Fitting a helical minibinder to a tetratricopeptide repeat protein

A surface that mixes aromatic rings, charged side chains and exposed backbone asks a binder to cover nonpolar groups while finding partners for the polar ones it takes out of water. The target here, a tetratricopeptide repeat protein from Gammaproteobacteria, posed that problem across several helices and their connecting loops. All structures and outcomes described below were computed predictions, with no binding measurements behind them.

The target sequence was: MDELSKELTESIKSLCSEGYDLYDQKQWERALRVFYRAWNKLPKPQTNYRESGWVLTALGDTYFKAGRFRPAKEALNSALHCPGINYNPFVLLRLGQALLEQGDADKAHQTLAFAYKKGGRQLFESEAPKYLLAALQPPANKD

The starting minibinder, 85 residues long, was: MARRRRRRRLSPEELYEEFVRAVLRIFSEAQNKIYRRGPEFFSSPGSPPSEEELREMLRFFAEILAEAARRVLEAYREYRRRRRR

Backbone model:
Amino acid sequence: MDELSKELTESIKSLCSEGYDLYDQKQWERALRVFYRAWNKLPKPQTNYRESGWVLTALGDTYFKAGRFRPAKEALNSALHCPGINYNPFVLLRLGQALLEQGDADKAHQTLAFAYKKGGRQLFESEAPKYLLAALQPPANKD
Amino acid sequence: MARRRRRRRLSPEELYEEFVRAVLRIFSEAQNKIYRRGPEFFSSPGSPPSEEELREMLRFFAEILAEAARRVLEAYREYRRRRRR
């Protein structure tokens, strides 16, 4: 795990807090712009820091809330490769949701089932019922 | 059982179930906020946090729990209002 300076970590935390304030007001596109400012502070390779996981999780979640499922999937997949994410149940939930919305039923089931294993039924109680159903029921086989 | 049933009013049991589901939803959202930002607090499990880091974590959790508590009280008040009718 690579480490950033304390000053850079605090700058990224401050930007993430600003982005989440906008997110809480449902201003998805403005939140994305703030989260991208945080992303742009990361040295290359931009996925090598624990802060990378924070920012990519925020981007993926915000993309999902904005209904932009392909970028959500990409950001959340990248977050899973960042240090410190450790199969975070929320990251798995949002990735599985984005996969389902993109029509990848098999991968959605696998990802949501893992989210269920890590976070339990409680993880899903605030989400549309279809996501818990996809976690519990594998898609039908094709022939 | 008359006129109230004509308007599809929820039974006392259905009203209670709706309140319980609202509470579960509120705490699910609180838990998910914690998971969403949890990497900021758990990414170094081999080292104890500094006192300032611990205070930051506790402020964050307290804010989430206070908001959840307010939302539970509102759900309870709504349940009570509908139960009276």

The binder met the target mainly through its second helix. Each trial mutated the template, meaning the best design up to that point, and mutations were carried forward only when the variant ranked better.

Trial 1 made S28→I in the binder's second helix. The serine lay against target Q122, E125 and S126, hydrogen bonding to the backbone of Q122 and to both the backbone and side chain of S126. The variant ranked worse, and no reliable pose emerged. Isoleucine has no hydroxyl, and its branched side chain probably fitted poorly so near the target backbone.

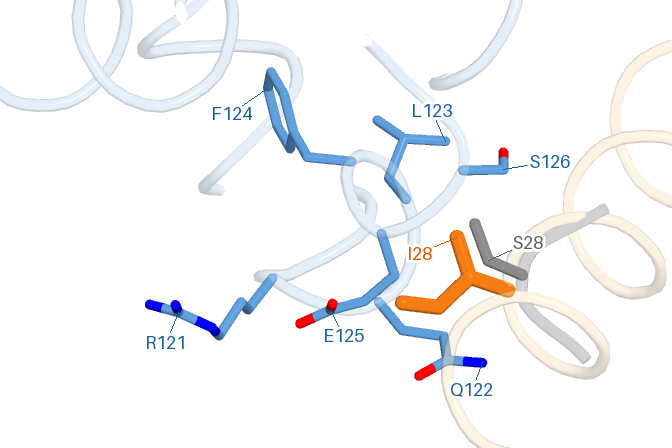
S28→I laid onto the template's pose near target Q122, E125 and S126, with the old side chain in gray, the new one in orange and target residues in blue. Dashes in these pictures mark polar contacts in a single prediction; some don't hold up in repeat predictions, and the text doesn't count them.

Trial 2 changed the next residue, E29→P, where the glutamate had rested on target S126. By the score this design was far inferior, and its placement was uncertain. Proline lacks the amide hydrogen that a helix uses to hold its turns together, so it may have distorted the main binding helix.

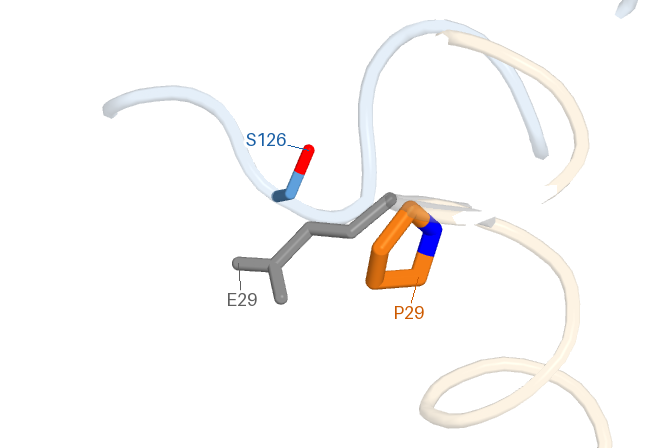
Binder mutation E29→P beside target S126.

Trial 3 combined E29→F + E40→R in the second helix, replacing glutamates that touched target S126 and W54, respectively. The pair ranked far worse and gave no dependable model of the complex. An arginine near target K13 might have been repelled, but the effects of the two mutations could not be separated.

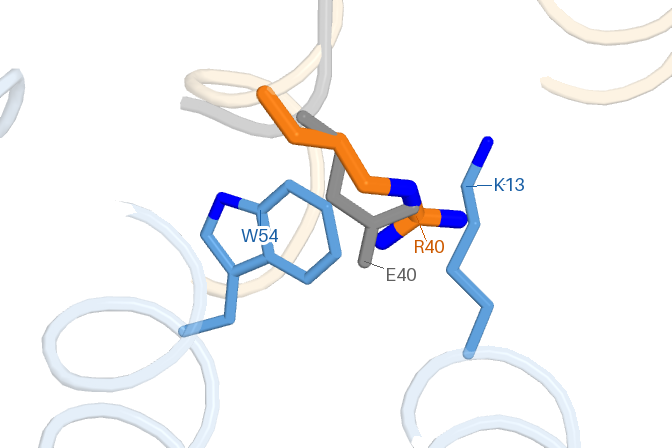
E40→R laid onto the template's pose, with target K13 and W54.

In trial 4, F27→Y + S28→H altered a phenylalanine that only grazed target Q122, along with the serine bonded to target Q122 and S126. The result was inferior by the score, with no trustworthy pose. Loss of the serine's hydrogen bonds was a plausible cause, although this trial alone could not establish it.

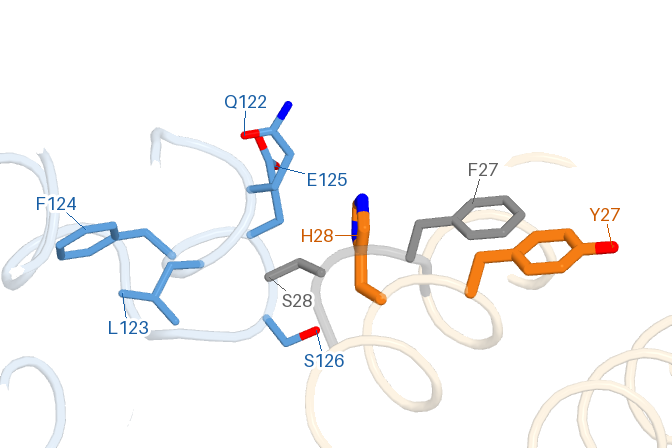
F27→Y + S28→H beside target residues Q122 through S126.

Trial 5 introduced R25→K earlier in the same helix, where the arginine leaned on target S126. The ranking was essentially unchanged, and the template kept its arginine. Lysine made the same contact, suggesting that the guanidinium group offered nothing special there.

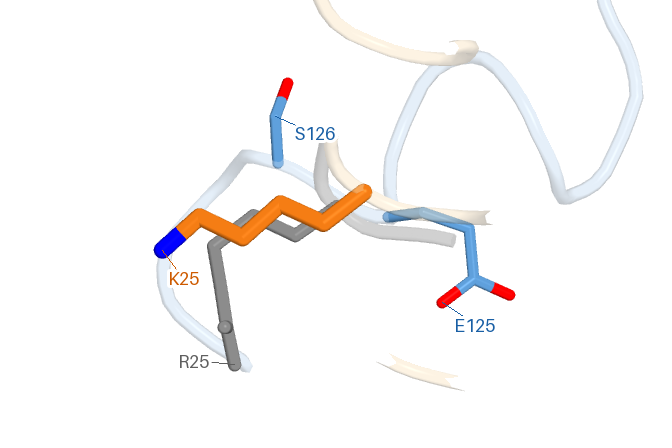
R25→K with target E125 and S126.

Trial 6 made R36→M. This second-helix arginine lay against target Y20 and F90 and formed a salt bridge with target D61. The methionine variant ranked worse. It still touched both rings, but the salt bridge was gone, as was a hydrogen bond from the backbone of binder P39 to target W54. Nonpolar contact apparently replaced only part of what arginine supplied.

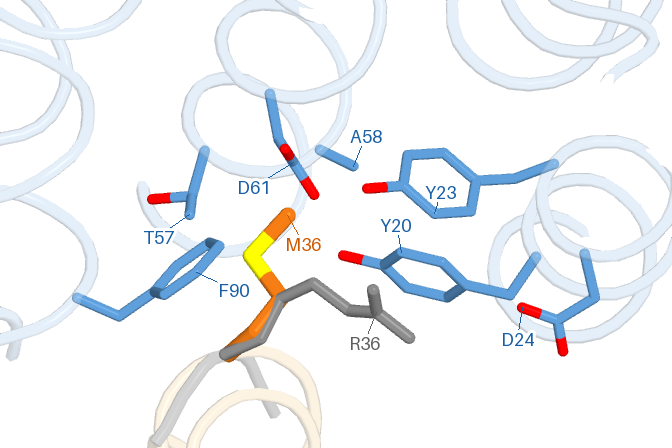
R36→M among target residues including Y20, D61 and F90.

Trial 7 placed S28→K at the serine that nestled against target Q122, E125 and S126. It proved inferior by the score. The lysine formed a salt bridge with target E125 in a shifted pose, where binder K33 and R36 paired with target D24 and binder N32 bonded to target S126. Meanwhile binder E29, Q31 and N32 lost their packing against target S126, Q122 and F90, respectively. The new ion pairs seemingly did not repay the loss of the original fit.

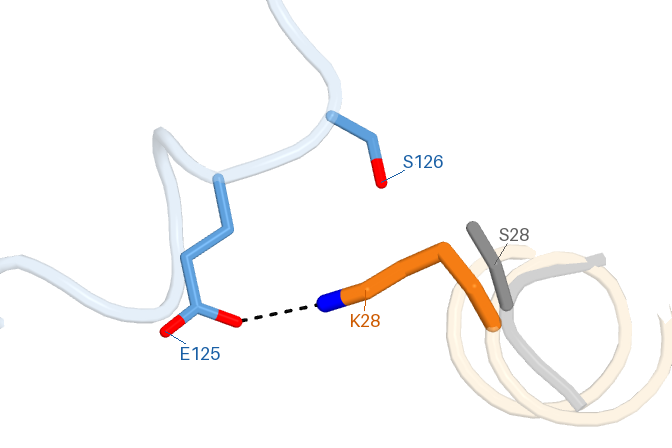
S28→K near target E125 and S126, with the old binder laid onto the new pose.

Trial 8 tried S28→T, adding a methyl group to the side chain that bonded to the target backbone at Q122 and S126. This ranked worse, and the binder could not be placed with confidence. Because threonine retains a hydroxyl, the result suggested that size and shape mattered here as well as hydrogen bonding.

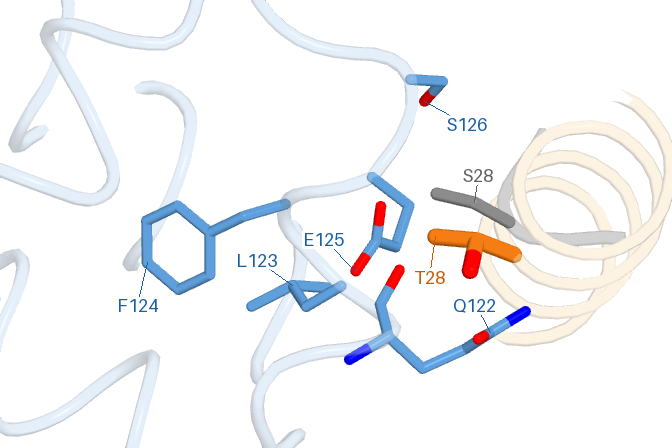
S28→T laid onto the template's pose alongside target Q122 through S126.

Trial 9 paired Y35→P + E56→H. The tyrosine, in the second helix, covered target P89 and L123 and bonded through its backbone to target N88. The glutamate, in the third helix, formed a salt bridge with target K13. The design ranked far worse and yielded no reliable pose. Helix distortion, loss of the ring and loss of the ion pair could each have contributed.

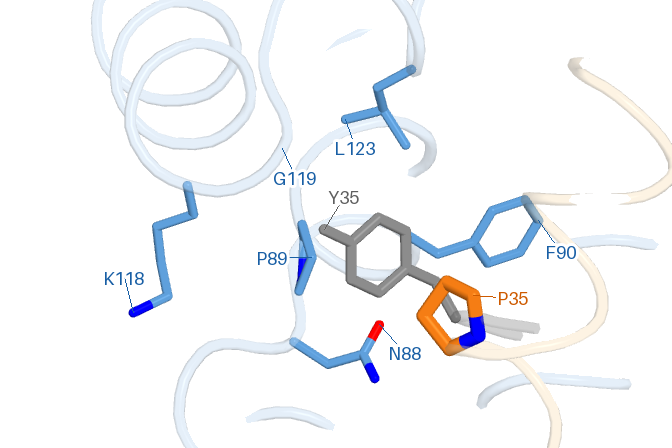
Y35→P with nearby target residues including N88, P89 and L123.

Trial 10 made S28→H alone, replacing the serine hydrogen bonded to target Q122 and S126. The variant was inferior by the score, and its binding geometry remained unresolved. Histidine thus lowered the ranking without the F27 mutation of trial 4, probably because its ring could not occupy the small space used by serine.

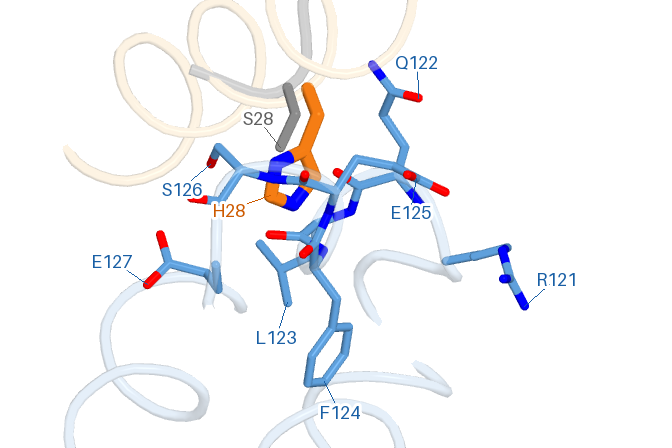
S28→H laid onto the template's pose beside target R121 through E127.

Trial 11 introduced E40→M near the end of the second helix, where the glutamate touched target W54. The variant ranked better and became the template. Methionine lay against target K13, C16 and W54, and its backbone hydrogen bonded to K13, although binder S43 lost contact with target R50. A flexible, nonpolar side chain likely suited the patch formed by the indole ring, the cysteine and the lysine's hydrocarbon stem.

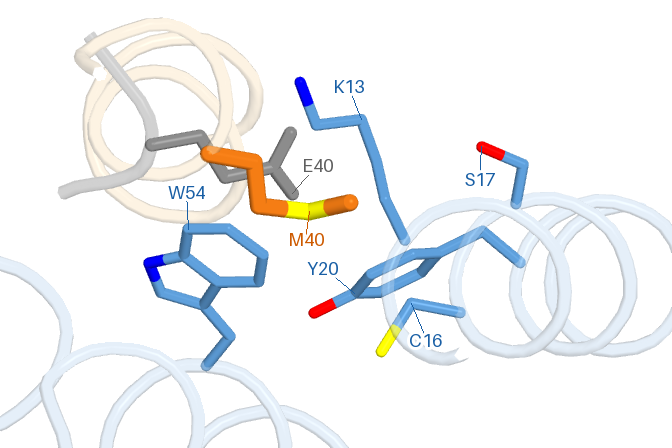
E40→M among target residues including K13, C16 and W54.

In trial 12, N32→Q lengthened a second-helix side chain that touched target F90 and bonded to the backbone of target L123. This design was superior by the score, so Q32 joined M40 in the template. Glutamine kept both contacts and added hydrogen bonds to target S126 and E127. Binder S28 also gained bonds to the target backbone at L123 and E125, and binder R25 settled against target S126 again. The extra methylene probably let the amide reach new partners while the helix seated more closely.

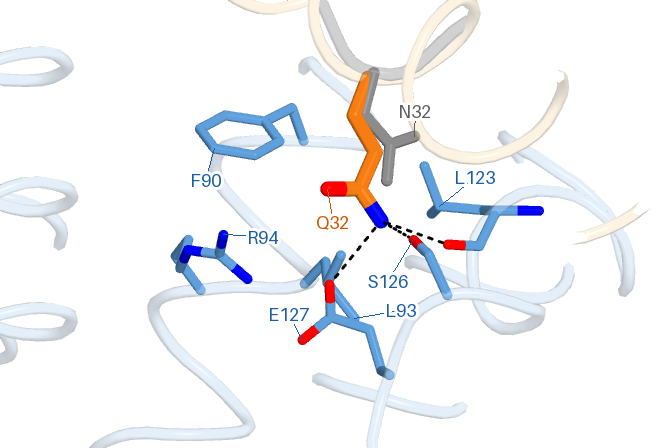
N32→Q with target residues including F90, L123, S126 and E127.

Trial 13 made Q32→E, exchanging an amide for a carboxylate at the glutamine that contacted target F90, L123, S126 and E127. It ranked far worse. Glutamate stayed on F90 and formed a salt bridge with target R94, but lost the amide's hydrogen bonds and sat near the negative E127. Binder S28 lost some of its contacts, while binder Y35 gained one with target F90. Charge repulsion and the absence of a side-chain hydrogen bond donor likely outweighed the gains.

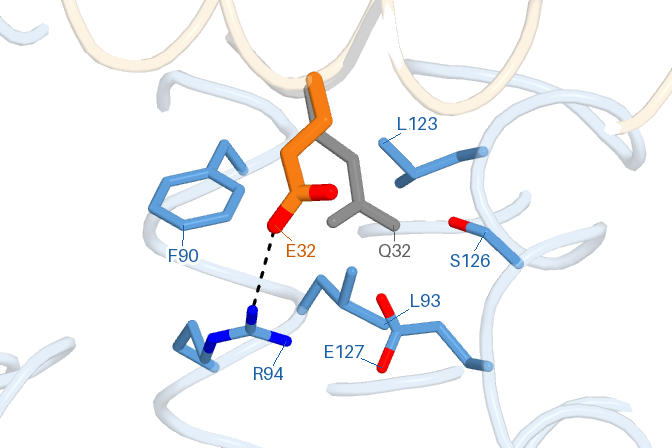
Q32→E near target F90, R94 and E127.

Trial 14 tested L24→Y at a second-helix leucine that by then only brushed target E125. The tyrosine variant was inferior by the score. Its ring made equally little contact, and a close approach of like charges between binder E56 and target E10 disappeared. These contacts did not explain the decline.

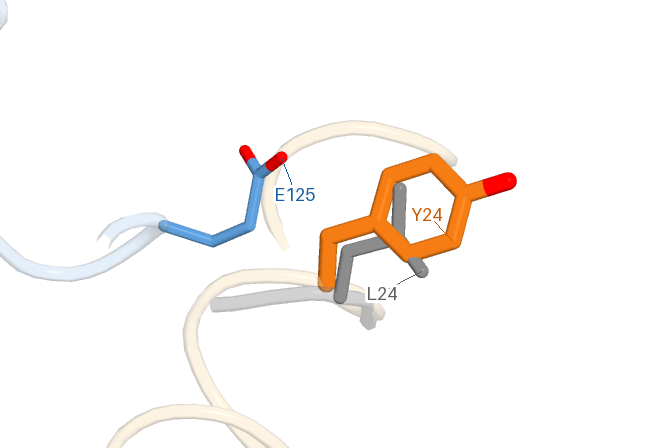
L24→Y beside target E125.

Trial 15 combined Q32→R + F41→H in the second helix. The glutamine bonded to target L123, S126 and E127, whereas the phenylalanine had no consistent target contact. The combination ranked far worse. Arginine touched target F90 and L123 and paired with E127, but came close to the positive target R94, while binder H41 found no lasting partner. Binder R36 gained a hydrogen bond to target Y23, and binder S28 lost the same contacts as in trial 13. Either charge at position 32 seemed to meet a repelling neighbour, although a cost from H41 could not be excluded.

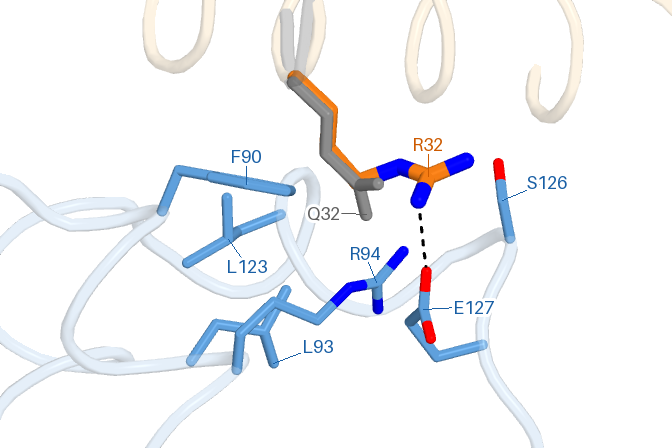
Q32→R with target residues including F90, R94, L123 and E127.

Trial 16 made R37→Q + S44→P. The arginine, in the second helix, rested on target Y20, and the serine, in the following loop, scarcely reached target R50. The pair ranked better, and both mutations entered the template. Glutamine preserved the contact with Y20, and proline packed against R50. Proline may have steadied the loop, or removing the arginine's charge may have helped, but neither mutation was tested alone.

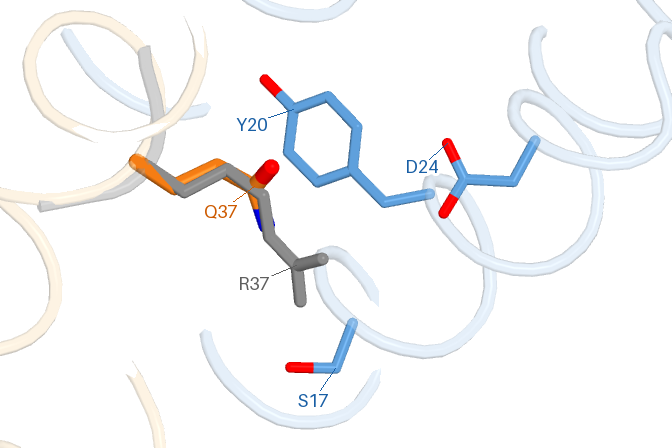
R37→Q near target S17, Y20 and D24.

Trial 17 introduced R36→V at the arginine that lay along target Y20 and F90 and paired with target D61. By the score, valine was inferior. Like methionine, it kept the aromatic contacts but lost both the salt bridge and the bond between binder P39 and target W54. The shared pattern suggested that this position needed a charged tip as well as a hydrocarbon stem.

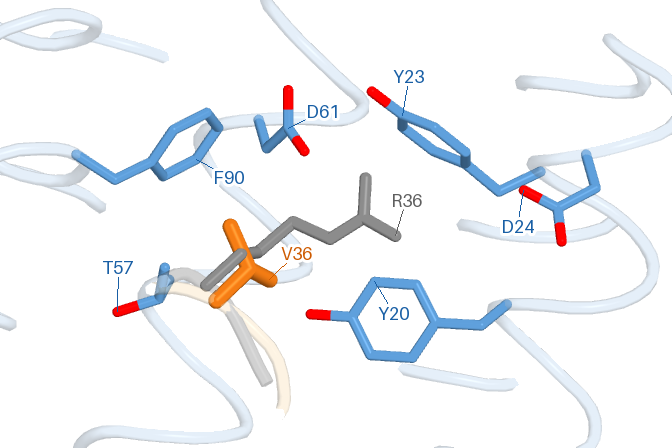
R36→V among target residues including Y20, D61 and F90.

Trial 18 made Y35→H, replacing the ring that covered target P89 and L123. The variant ranked about level with the template, which retained tyrosine. Histidine kept the backbone bond to target N88 and the contact with P89 but no longer packed against L123, while binder Q31 gained a hydrogen bond to target Q122. The loss and the gain may have offset each other.

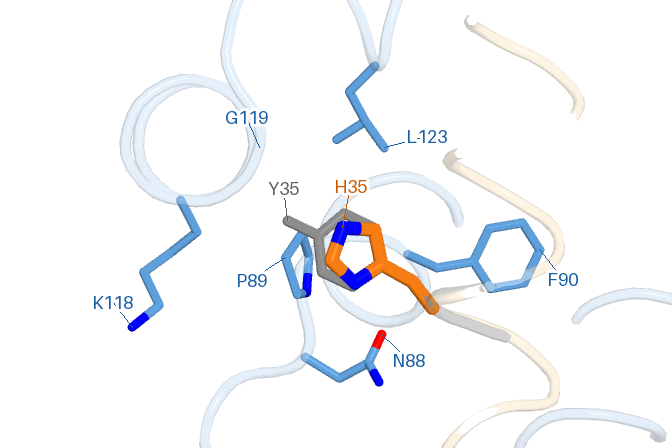
Y35→H near target N88, P89 and L123.

The best design overall came from trial 16 and carried N32→Q + R37→Q + E40→M + S44→P. It ranked far better than the starting design, and its interface was predicted with confidence.

Its sequence was: MARRRRRRRLSPEELYEEFVRAVLRIFSEAQQKIYRQGPMFFSPPGSPPSEEELREMLRFFAEILAEAARRVLEAYREYRRRRRR

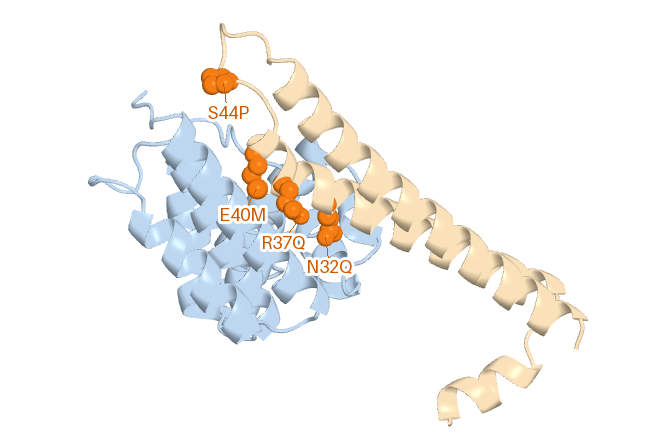
The whole final complex, with the target in pale blue, the binder in pale orange and the side chains that differ from the start as orange spheres.

For this target, the predictions favored an unbroken second helix with closely fitted polar groups at binder positions 28 and 32. Serine at 28 bonded to the target backbone between Q122 and S126, and every larger residue tried there, even threonine, ranked worse. At 32 they favored neutral glutamine, long enough to reach target S126 and E127 without bringing a charge between target R94 and E127. Further along the binder, they favored arginine at 36, spanning target Y20 and F90 to reach D61, and methionine at 40 against target K13, C16 and W54. Glutamine at 37 and a loop proline at 44 were supported only as a pair. There was some latitude at 25, which accepted arginine or lysine, and at 35, which accepted tyrosine or histidine. The changes to avoid, by these predictions, were added bulk at 28, charge at 32, a purely nonpolar side chain at 36 and proline in the middle of the binding helix.